# Designing a minibinder against prephenate dehydratase

The target is prephenate dehydratase from Chytridiomycetes, possibly a single domain of it.

Target sequence: MPKTAFQGISGSYSEAALIALGGQYGQLGALEPIGLETFEKCFEAVNSRTVDLAFLPFENSMNGTFHKNYDLLLTSGLIIVGEWSSRETHVLAALPGATLQNIREIRSQSEVIQQCSKFLSSLTNVNVIQGFDTAGSASYIQTNSLHNAAAICSELAAQRYGLTSLLKVGIEDDVNVTRYLLIGRQPVQPQRHESPRTSVSVVLKNIPGAFFRALSCFSLRDLNISKIESRASARTITLSTPWEYVLYIDVDGSTSDTAVARAVANLEEYGVVKVLGSYPRYIPSIDAPLSHRGIGL

Starting binder: MTNEEIFEKMKRFSRKELLDALNLLAKMEKKGLSEKERVKLLKEYIKQYPPEKQEILKEFYVEYFGEDDEVFKN

Here is the predicted structure of the unmutated complex.
């Protein structure tokens, strides 16, 4: 049973996504969720062999890139071994016996409250209270027996804290999708039918045309770029340059494909390259909610 | 442009907009289109964007192909 670290407490969206992945892809060996306090501790646990994998968010369609996790990946010596994208689906959860008409107080994380603003504005005589996180809001209602309160949280959190889901709270105008990556110690060899992706980071040389030459490495080999994003590095800055810019590129294909391998090798002419991983994309069931699709595609 | 300037201008586009534009430039290069053909295609493509984004995309074209920005006059 692969022990798989996630950041958060029982009932978090990260745990819910990991359970969904393991449920759909049983051949991964019944992923055992292990909640840890911080992203750093998740990476440390993989390196120390306390767990086999980490399952961590790297992008969210509403919050953007989790730059801290890219920074940790870059310095960890670990590698991406899989991808899963999950649509965050909210429920309104309360103690058994509660009804929507009896609820006078709704608790959740501030970002979820914003996402559900149309639903919340349709309610009268309800006090909306911001908590630290969604699973913690559900736990608080259970622990304090708040019979007139509800939480907006995952279905998993409702189940774990003995709450009843009163209704699903829809995402009004936007899709809230989180891209999760599986992080391991050893590279994998994805099969072509597994829709492989290769992720690289590049610190571009300060030479004319480096950015567009780097892109040409992939395009001239008919490789599809599915992500291109820049960021100022959070890593150690040299005395002469207070900031370094890292370019993150995702391409369709595996480094076992000659075209991808040659493109990555050619890219080194234009910057310092690190292959973050070449990995399968675990594809949500065609009958699954939108949350099982990739971010922004 | 410097890498920093390019990266700051990239942020003004959504991921889809950016990838579509960069893939268009790459397609032009792969097809071996003439300068005249490329400029015609780009001018038509960028009409969907407000003027600020149109100018950024012309700058990206110039950087991609190493051409003079004069190619967009007329």
């Amino acid at each position: 049973m692969p022990k798989t670290a996630f950041q958060g407490i029982s009932g978090s969206y990260s745990e819910a996504a990991l359970i969904a992945l393991g449920g759909q892809y049983g051949q991964l060996g019944a992923l055992e969720p292990i909640g840890l306090e911080t992203f750093e501790k998740c990476f440390e646990a993989v390196n120390s062999r306390t767990v086999d994998l980490a399952f961590l968010p790297f992008e969210n369609s509403m919050n953007g890139t989790f730059h801290k996790n890219y920074d940790l990946l870059l310095t960890s010596g670990l590698i991406i071994v899989g991808e899963w994208s999950s649509r965050e689906t909210h429920v309104l959860a309360a103690l058994p016996g509660a009804t929507l008409q009896n609820i006078r107080e709704i608790r959740s994380q501030s970002e979820v409250i914003q996402q559900c603003s149309k639903f919340l504005s349709s309610l009268t005589n309800v006090n909306v209270i911001q908590g630290f996180d969604t699973a913690g809001s559900a736990s608080y209602i259970q622990t304090n027996s708040l019979h007139n309160a509800a939480a907006i949280c995952s279905e998993l959190a409702a189940q774990r804290y003995g709450l009843t889901s009163l209704l699903k709270v829809g995402i009004e105008d936007d899709v809230n999708v989180t891209r999760y990556l599986l992080i391991g110690r050893q590279p994998v060899q994805p099969q072509r039918h597994e829709s492989p992706r290769t992720s690289v980071s590049v610190v571009l040389k300060n030479i004319p045309g480096a950015f567009f030459r780097a892109l040409s490495c992939f395009s001239l080999r008919d490789l599809n770029i599915s992500k291109i994003e820049s960021r100022a590095s959070a890593r150690t800055i040299t005395l002469s340059t207070p900031w370094e810019y890292v370019l993150y590129i995702d391409v369709d294909g595996s480094t076992s494909d000659t075209a991808v391998a040659r493109a990555v090798a050619n890219l080194e002419e234009y910057g310092v390259v690190k292959v973050l991983g070449s990995y399968p994309r675990y594809i949500p069931s065609i009958d699954a909610p939108l949350s099982h699709r990739g971010i922004g595609l | 442009m410097t890498n920093e300037e390019i990266f700051e201008k990239m942020k003004r586009f959504s991921r889809k907009e950016l990838l579509d534009a960069l893939n268009l430039l790459a397609k032009m290069e792969k097809k071996g289109l003439s300068e005249k053909e490329r400029v015609k295609l780009l001018k038509e493509y960028i009409k969907q964007y407000p003027p600020e984004k149109q100018e950024i995309l012309k700058e990206f074209y110039v950087e991609y192909f190493g051409e003079d920005d004069e190619v967009f006059k007329n």

All structures and binding changes here are computed predictions, not measurements.

Candidate 1. The binder takes three swaps: M to K at position 10, F to G at 60 and Y to Q at 64. M10 touches target F211, F60 and Y64 touch target F212, and Y64 hydrogen-bonds to target S216. Predicted binding worsens sharply. No reliable placement emerges, plausibly because three hydrophobic contacts are given up together. The starting binder remains the parent sequence.

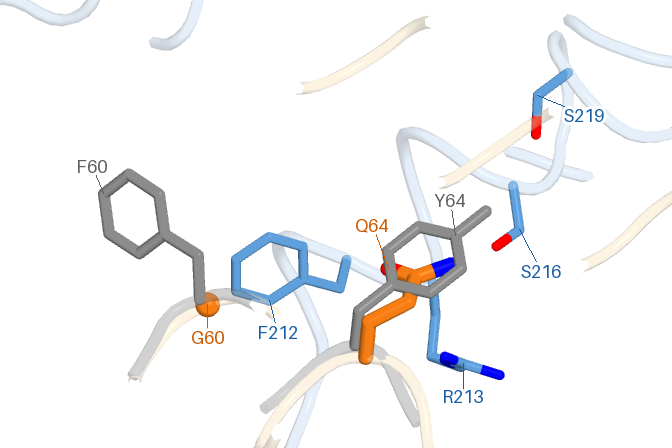
Y to Q at 64 and F to G at 60, laid onto the earlier pose, with old side chains gray, new ones orange and target F212, R213, S216 and S219 blue. Dashes in these pictures mark polar contacts in a single prediction; the text goes by what most predictions agree on, which may be fewer bonds.

Candidate 2. The swaps are E to K at position 4, M to V at 10 and E to D at 63. These residues touch target Y245, F211 and F212, respectively, and E4 also hydrogen-bonds to Y245. The variant shows a predicted gain in affinity. The binder shifts, and D63 hydrogen-bonds to the backbone of target G209 through both its side chain and its backbone. K4 and V10 still touch Y245 and F211, while binder R15 gains bonds to the backbone of target I225 and S226. These anchors may explain the gain, though no swap is isolated. This becomes the parent sequence.

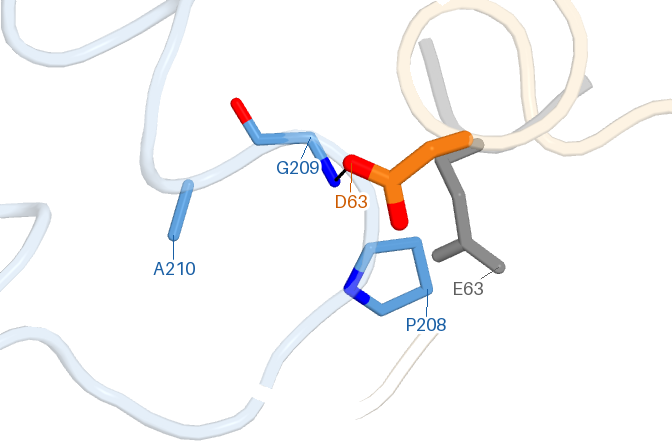
E to D at 63 near target P208, G209 and A210, with the old binder laid onto the new pose.

Candidate 3. The swap is D to N at position 63, the residue bonded to target G209. With this change, the complex is expected to be much less stable. N63 keeps the bond between backbones but loses the side-chain bond. A charged carboxylate probably accepts a hydrogen bond from this loop better than a neutral amide does. D63 stays.

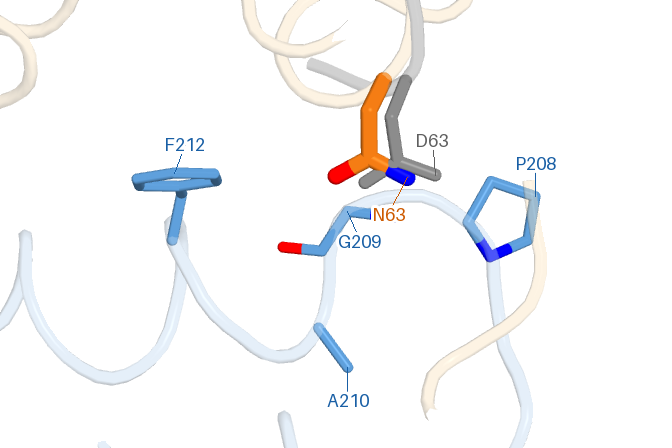
D to N at 63 near target P208, G209, A210 and F212.

Candidate 4. The swap is L to P at position 22, where leucine rests against target F212, L215 and S216. The computed verdict is strongly destabilizing for binding. P22 still touches F212 and L215, but binder N3, F7 and R15 each lose a contact. Proline lacks a backbone NH and likely strains the binder's second helix. The swap is dropped.

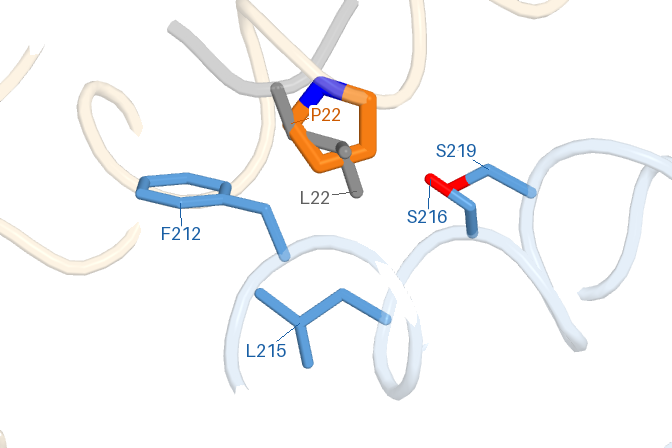
L to P at 22 near target F212, L215, S216 and S219.

Candidate 5. The swaps are K to R at position 4, L to F at 19 and L to M at 22. K4 touches target Y245, L19 touches I225 and I228, and L22 touches F212, L215 and S216. The model says binding should weaken greatly. R4 and F19 keep the same partners and M22 reaches target S219 and I225, but binder R15 loses its bond to I225. Larger or longer side chains may crowd the second helix. The parent sequence stands.

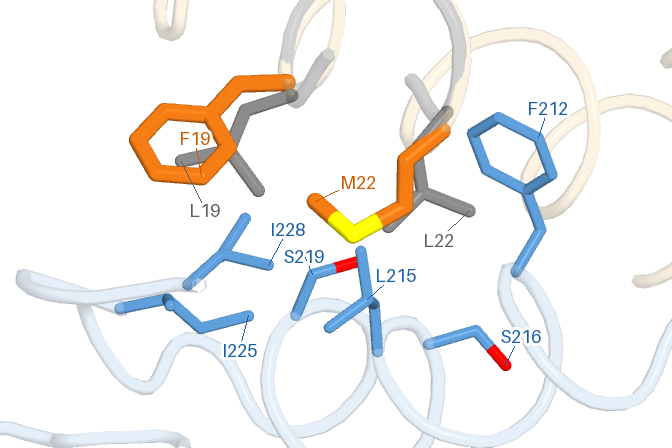
L to M at 22 and L to F at 19 near target F212, L215, S216, S219, I225 and I228.

Candidate 6. The swaps are N to F at position 3, K to M at 4 and Y to Q at 64. N3 bonds to the backbone of target L204 and K205, K4 touches Y245, and Y64 lies against F212 and R213. Predicted binding is much reduced, and the model cannot place the binder with confidence. Phenylalanine cannot replace N3's side-chain bonds, and glutamine lacks Y64's ring, so either loss could contribute. None is kept.

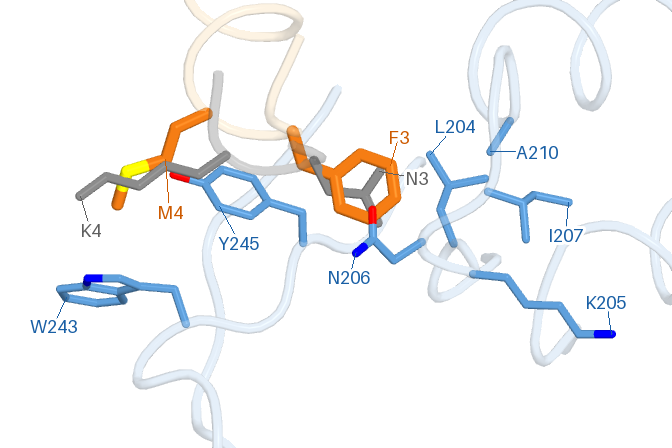
N to F at 3 and K to M at 4 near target L204, K205, N206, I207, W243 and Y245.

Candidate 7. The swaps are M to R at position 1, L to F at 22 and D to N at 63. M1 grazes target N206, L22 touches F212, L215 and S216, and D63 holds G209. Computed binding worsens greatly. The binder shifts, R1 finds no lasting partner, F22 leaves F212, and N63 loses both bonds to G209. The swap at 63 was costly alone, so the ring at 22 cannot be judged separately. The parent sequence is retained.

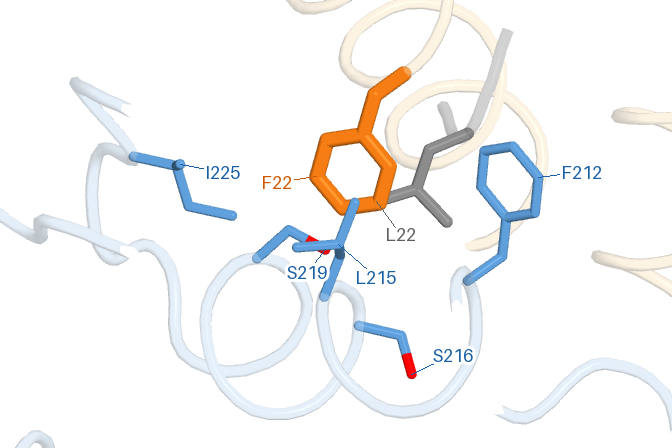
L to F at 22 near target F212, L215, S216, S219 and I225.

Candidate 8. The swaps are R to Q at position 15, F to H at 60 and D to N at 63. R15 bonds to the backbone of target I225 and S226, F60 touches F212, and D63 holds G209. The variant shows a large predicted loss in affinity. No dependable binding arrangement appears. Shortening R15 and making position 60 more polar may add to the cost already seen for N63. All three are discarded.

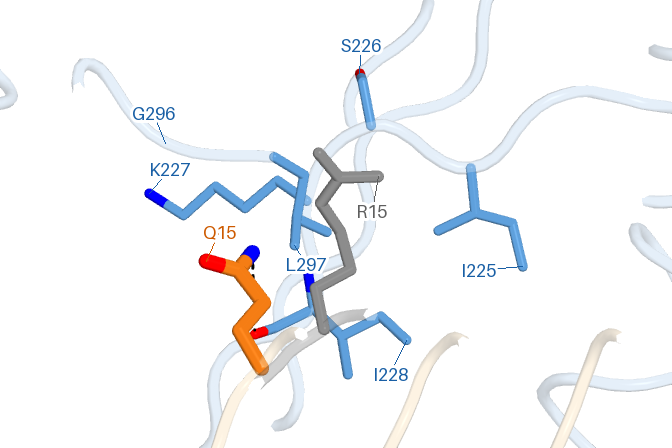
R to Q at 15 near target I225, S226, K227, I228, G296 and L297.

Candidate 9. The swaps are K to Q at position 11, L to M at 18 and E to D at 29. K11 brushes target S230, L18 touches F212, and E29 forms a salt bridge with R213. The resulting complex is expected to be less stable. Q11 bonds to S230 and M18 adds F211, but the shorter D29 loses the salt bridge and binder R15 loses both backbone anchors. Those losses seem to outweigh the additions, and the parent sequence stays.

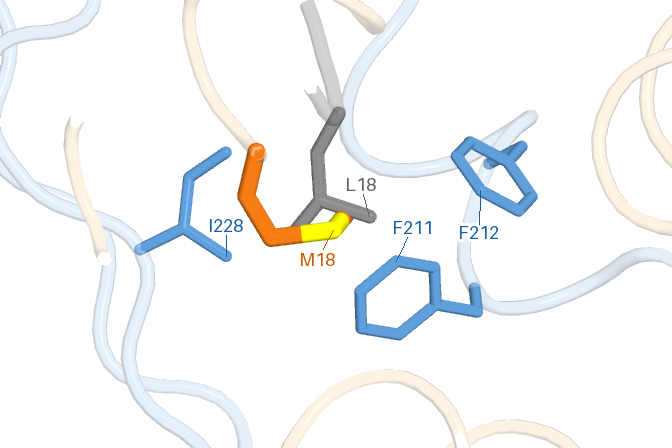
L to M at 18 near target F211, F212 and I228.

Candidate 10. The swap is I to M at position 6, where isoleucine touches target F211. The predicted verdict is stabilizing for binding. M6 reaches both F211 and F212, and binder L25 also meets F212. Methionine's longer, flexible chain probably fits the two rings better. This becomes the parent sequence.

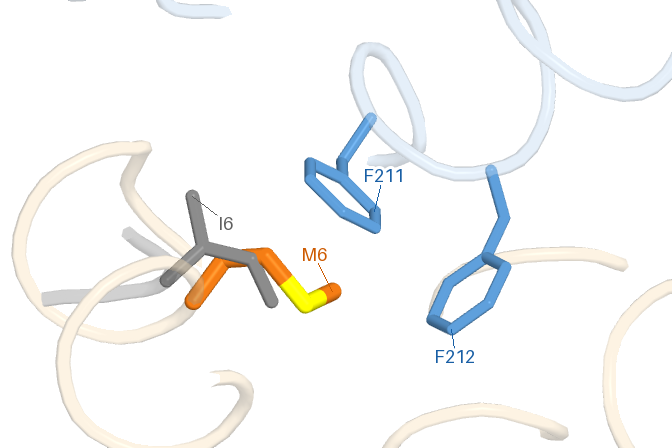
I to M at 6 near target F211 and F212.

Candidate 11. The swap is M to F at position 1, which only skims target I207 and P208. Binding should weaken sharply, according to the model. F1 grazes target N206, and binder M6 loses F212. These small changes do not explain so large a drop. M1 stays.

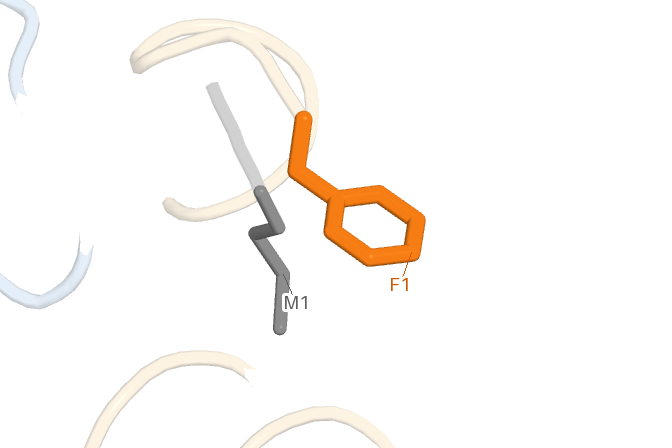
M to F at 1, with no target residue close enough to draw.

Candidate 12. The swap is L to Q at position 18, now only lightly touching target F212. Predicted binding is roughly unchanged. Q18 brushes target F211, F212 and I228, and gains elsewhere may offset the loss of binder E29's salt bridge. Such loose packing apparently tolerates a polar residue. The parent sequence keeps L18.

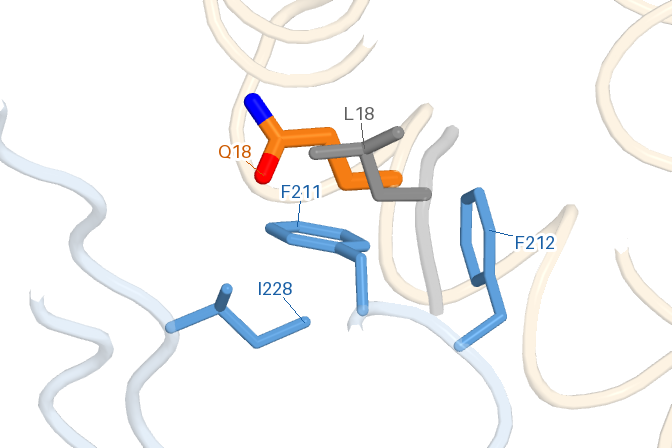
L to Q at 18 near target F211, F212 and I228.

Candidate 13. The swap is N to T at position 23, in faint contact with target S219. Modelled binding holds about level. T23 has no persistent partner, suggesting that this position contributes little in the parent sequence. N23 is kept.

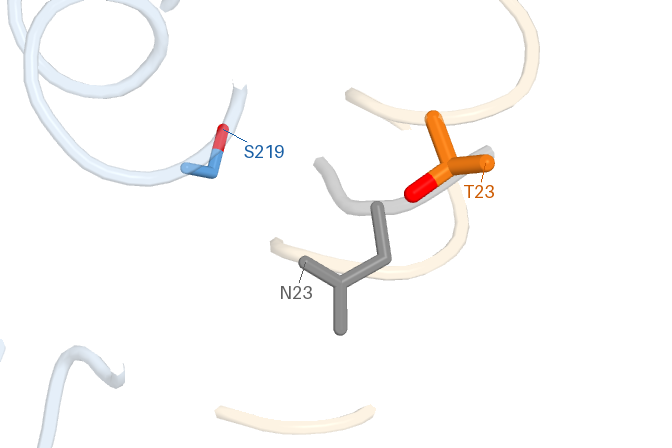
N to T at 23 near target S219.

Candidate 14. The swaps are L to V at position 19, L to A at 22 and L to A at 24. L19 touches target I225 and I228, L22 touches F212, L215, S216 and S219, and L24 has no regular partner. The variant shows a predicted gain in affinity. V19 keeps I225, A22 keeps F212 and L215 and bonds to S216 through its backbone, and A24 stays clear of the target. Binder L18 now packs against F211 and I228. Smaller side chains may let the helix settle closer, though no single swap can take the credit. All three are kept.

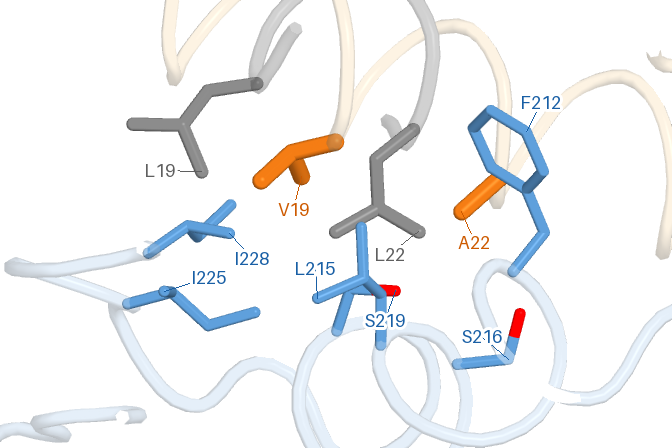
L to A at 22 and L to V at 19 near target F212, L215, S216, S219, I225 and I228.

Candidate 14 is the best design overall, with a confidently modelled interface and predicted binding far better than at the start. It carries K4, M6, V10, V19, A22, A24 and D63.

Final binder: MTNKEMFEKVKRFSRKELVDAANALAKMEKKGLSEKERVKLLKEYIKQYPPEKQEILKEFYVDYFGEDDEVFKN

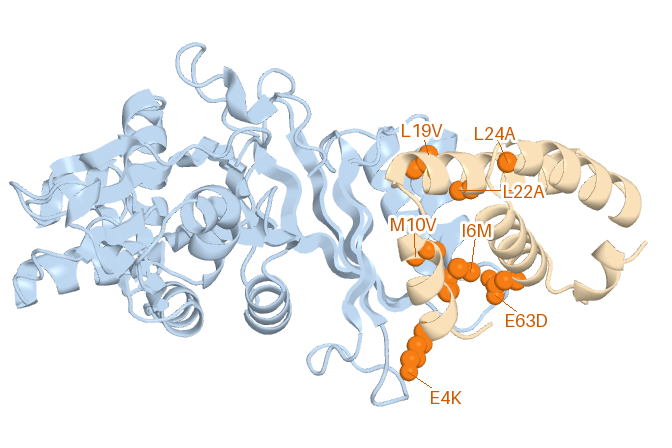
The final complex, with the target pale blue, the binder pale orange and side chains that differ from the start as orange spheres.

The predictions favor hydrophobic cover for target F211 and F212, supplied by binder M6, F7, V10, L18, L25, F60 and Y64. They favor small residues at binder positions 19 and 22, facing target I225 and L215, although the evidence comes from combined swaps. Around this core, the favored design bonds to the target's backbone through N3 at L204, R15 at I225 and D63 at G209, while E29 pairs with target R213. The carboxylate at 63 is the best supported of these anchors.

The predictions argue most directly against asparagine at 63, proline at 22 and phenylalanine at 1. Less certainly, they discourage enlarging positions 19 and 22 or removing the rings at 60 and 64.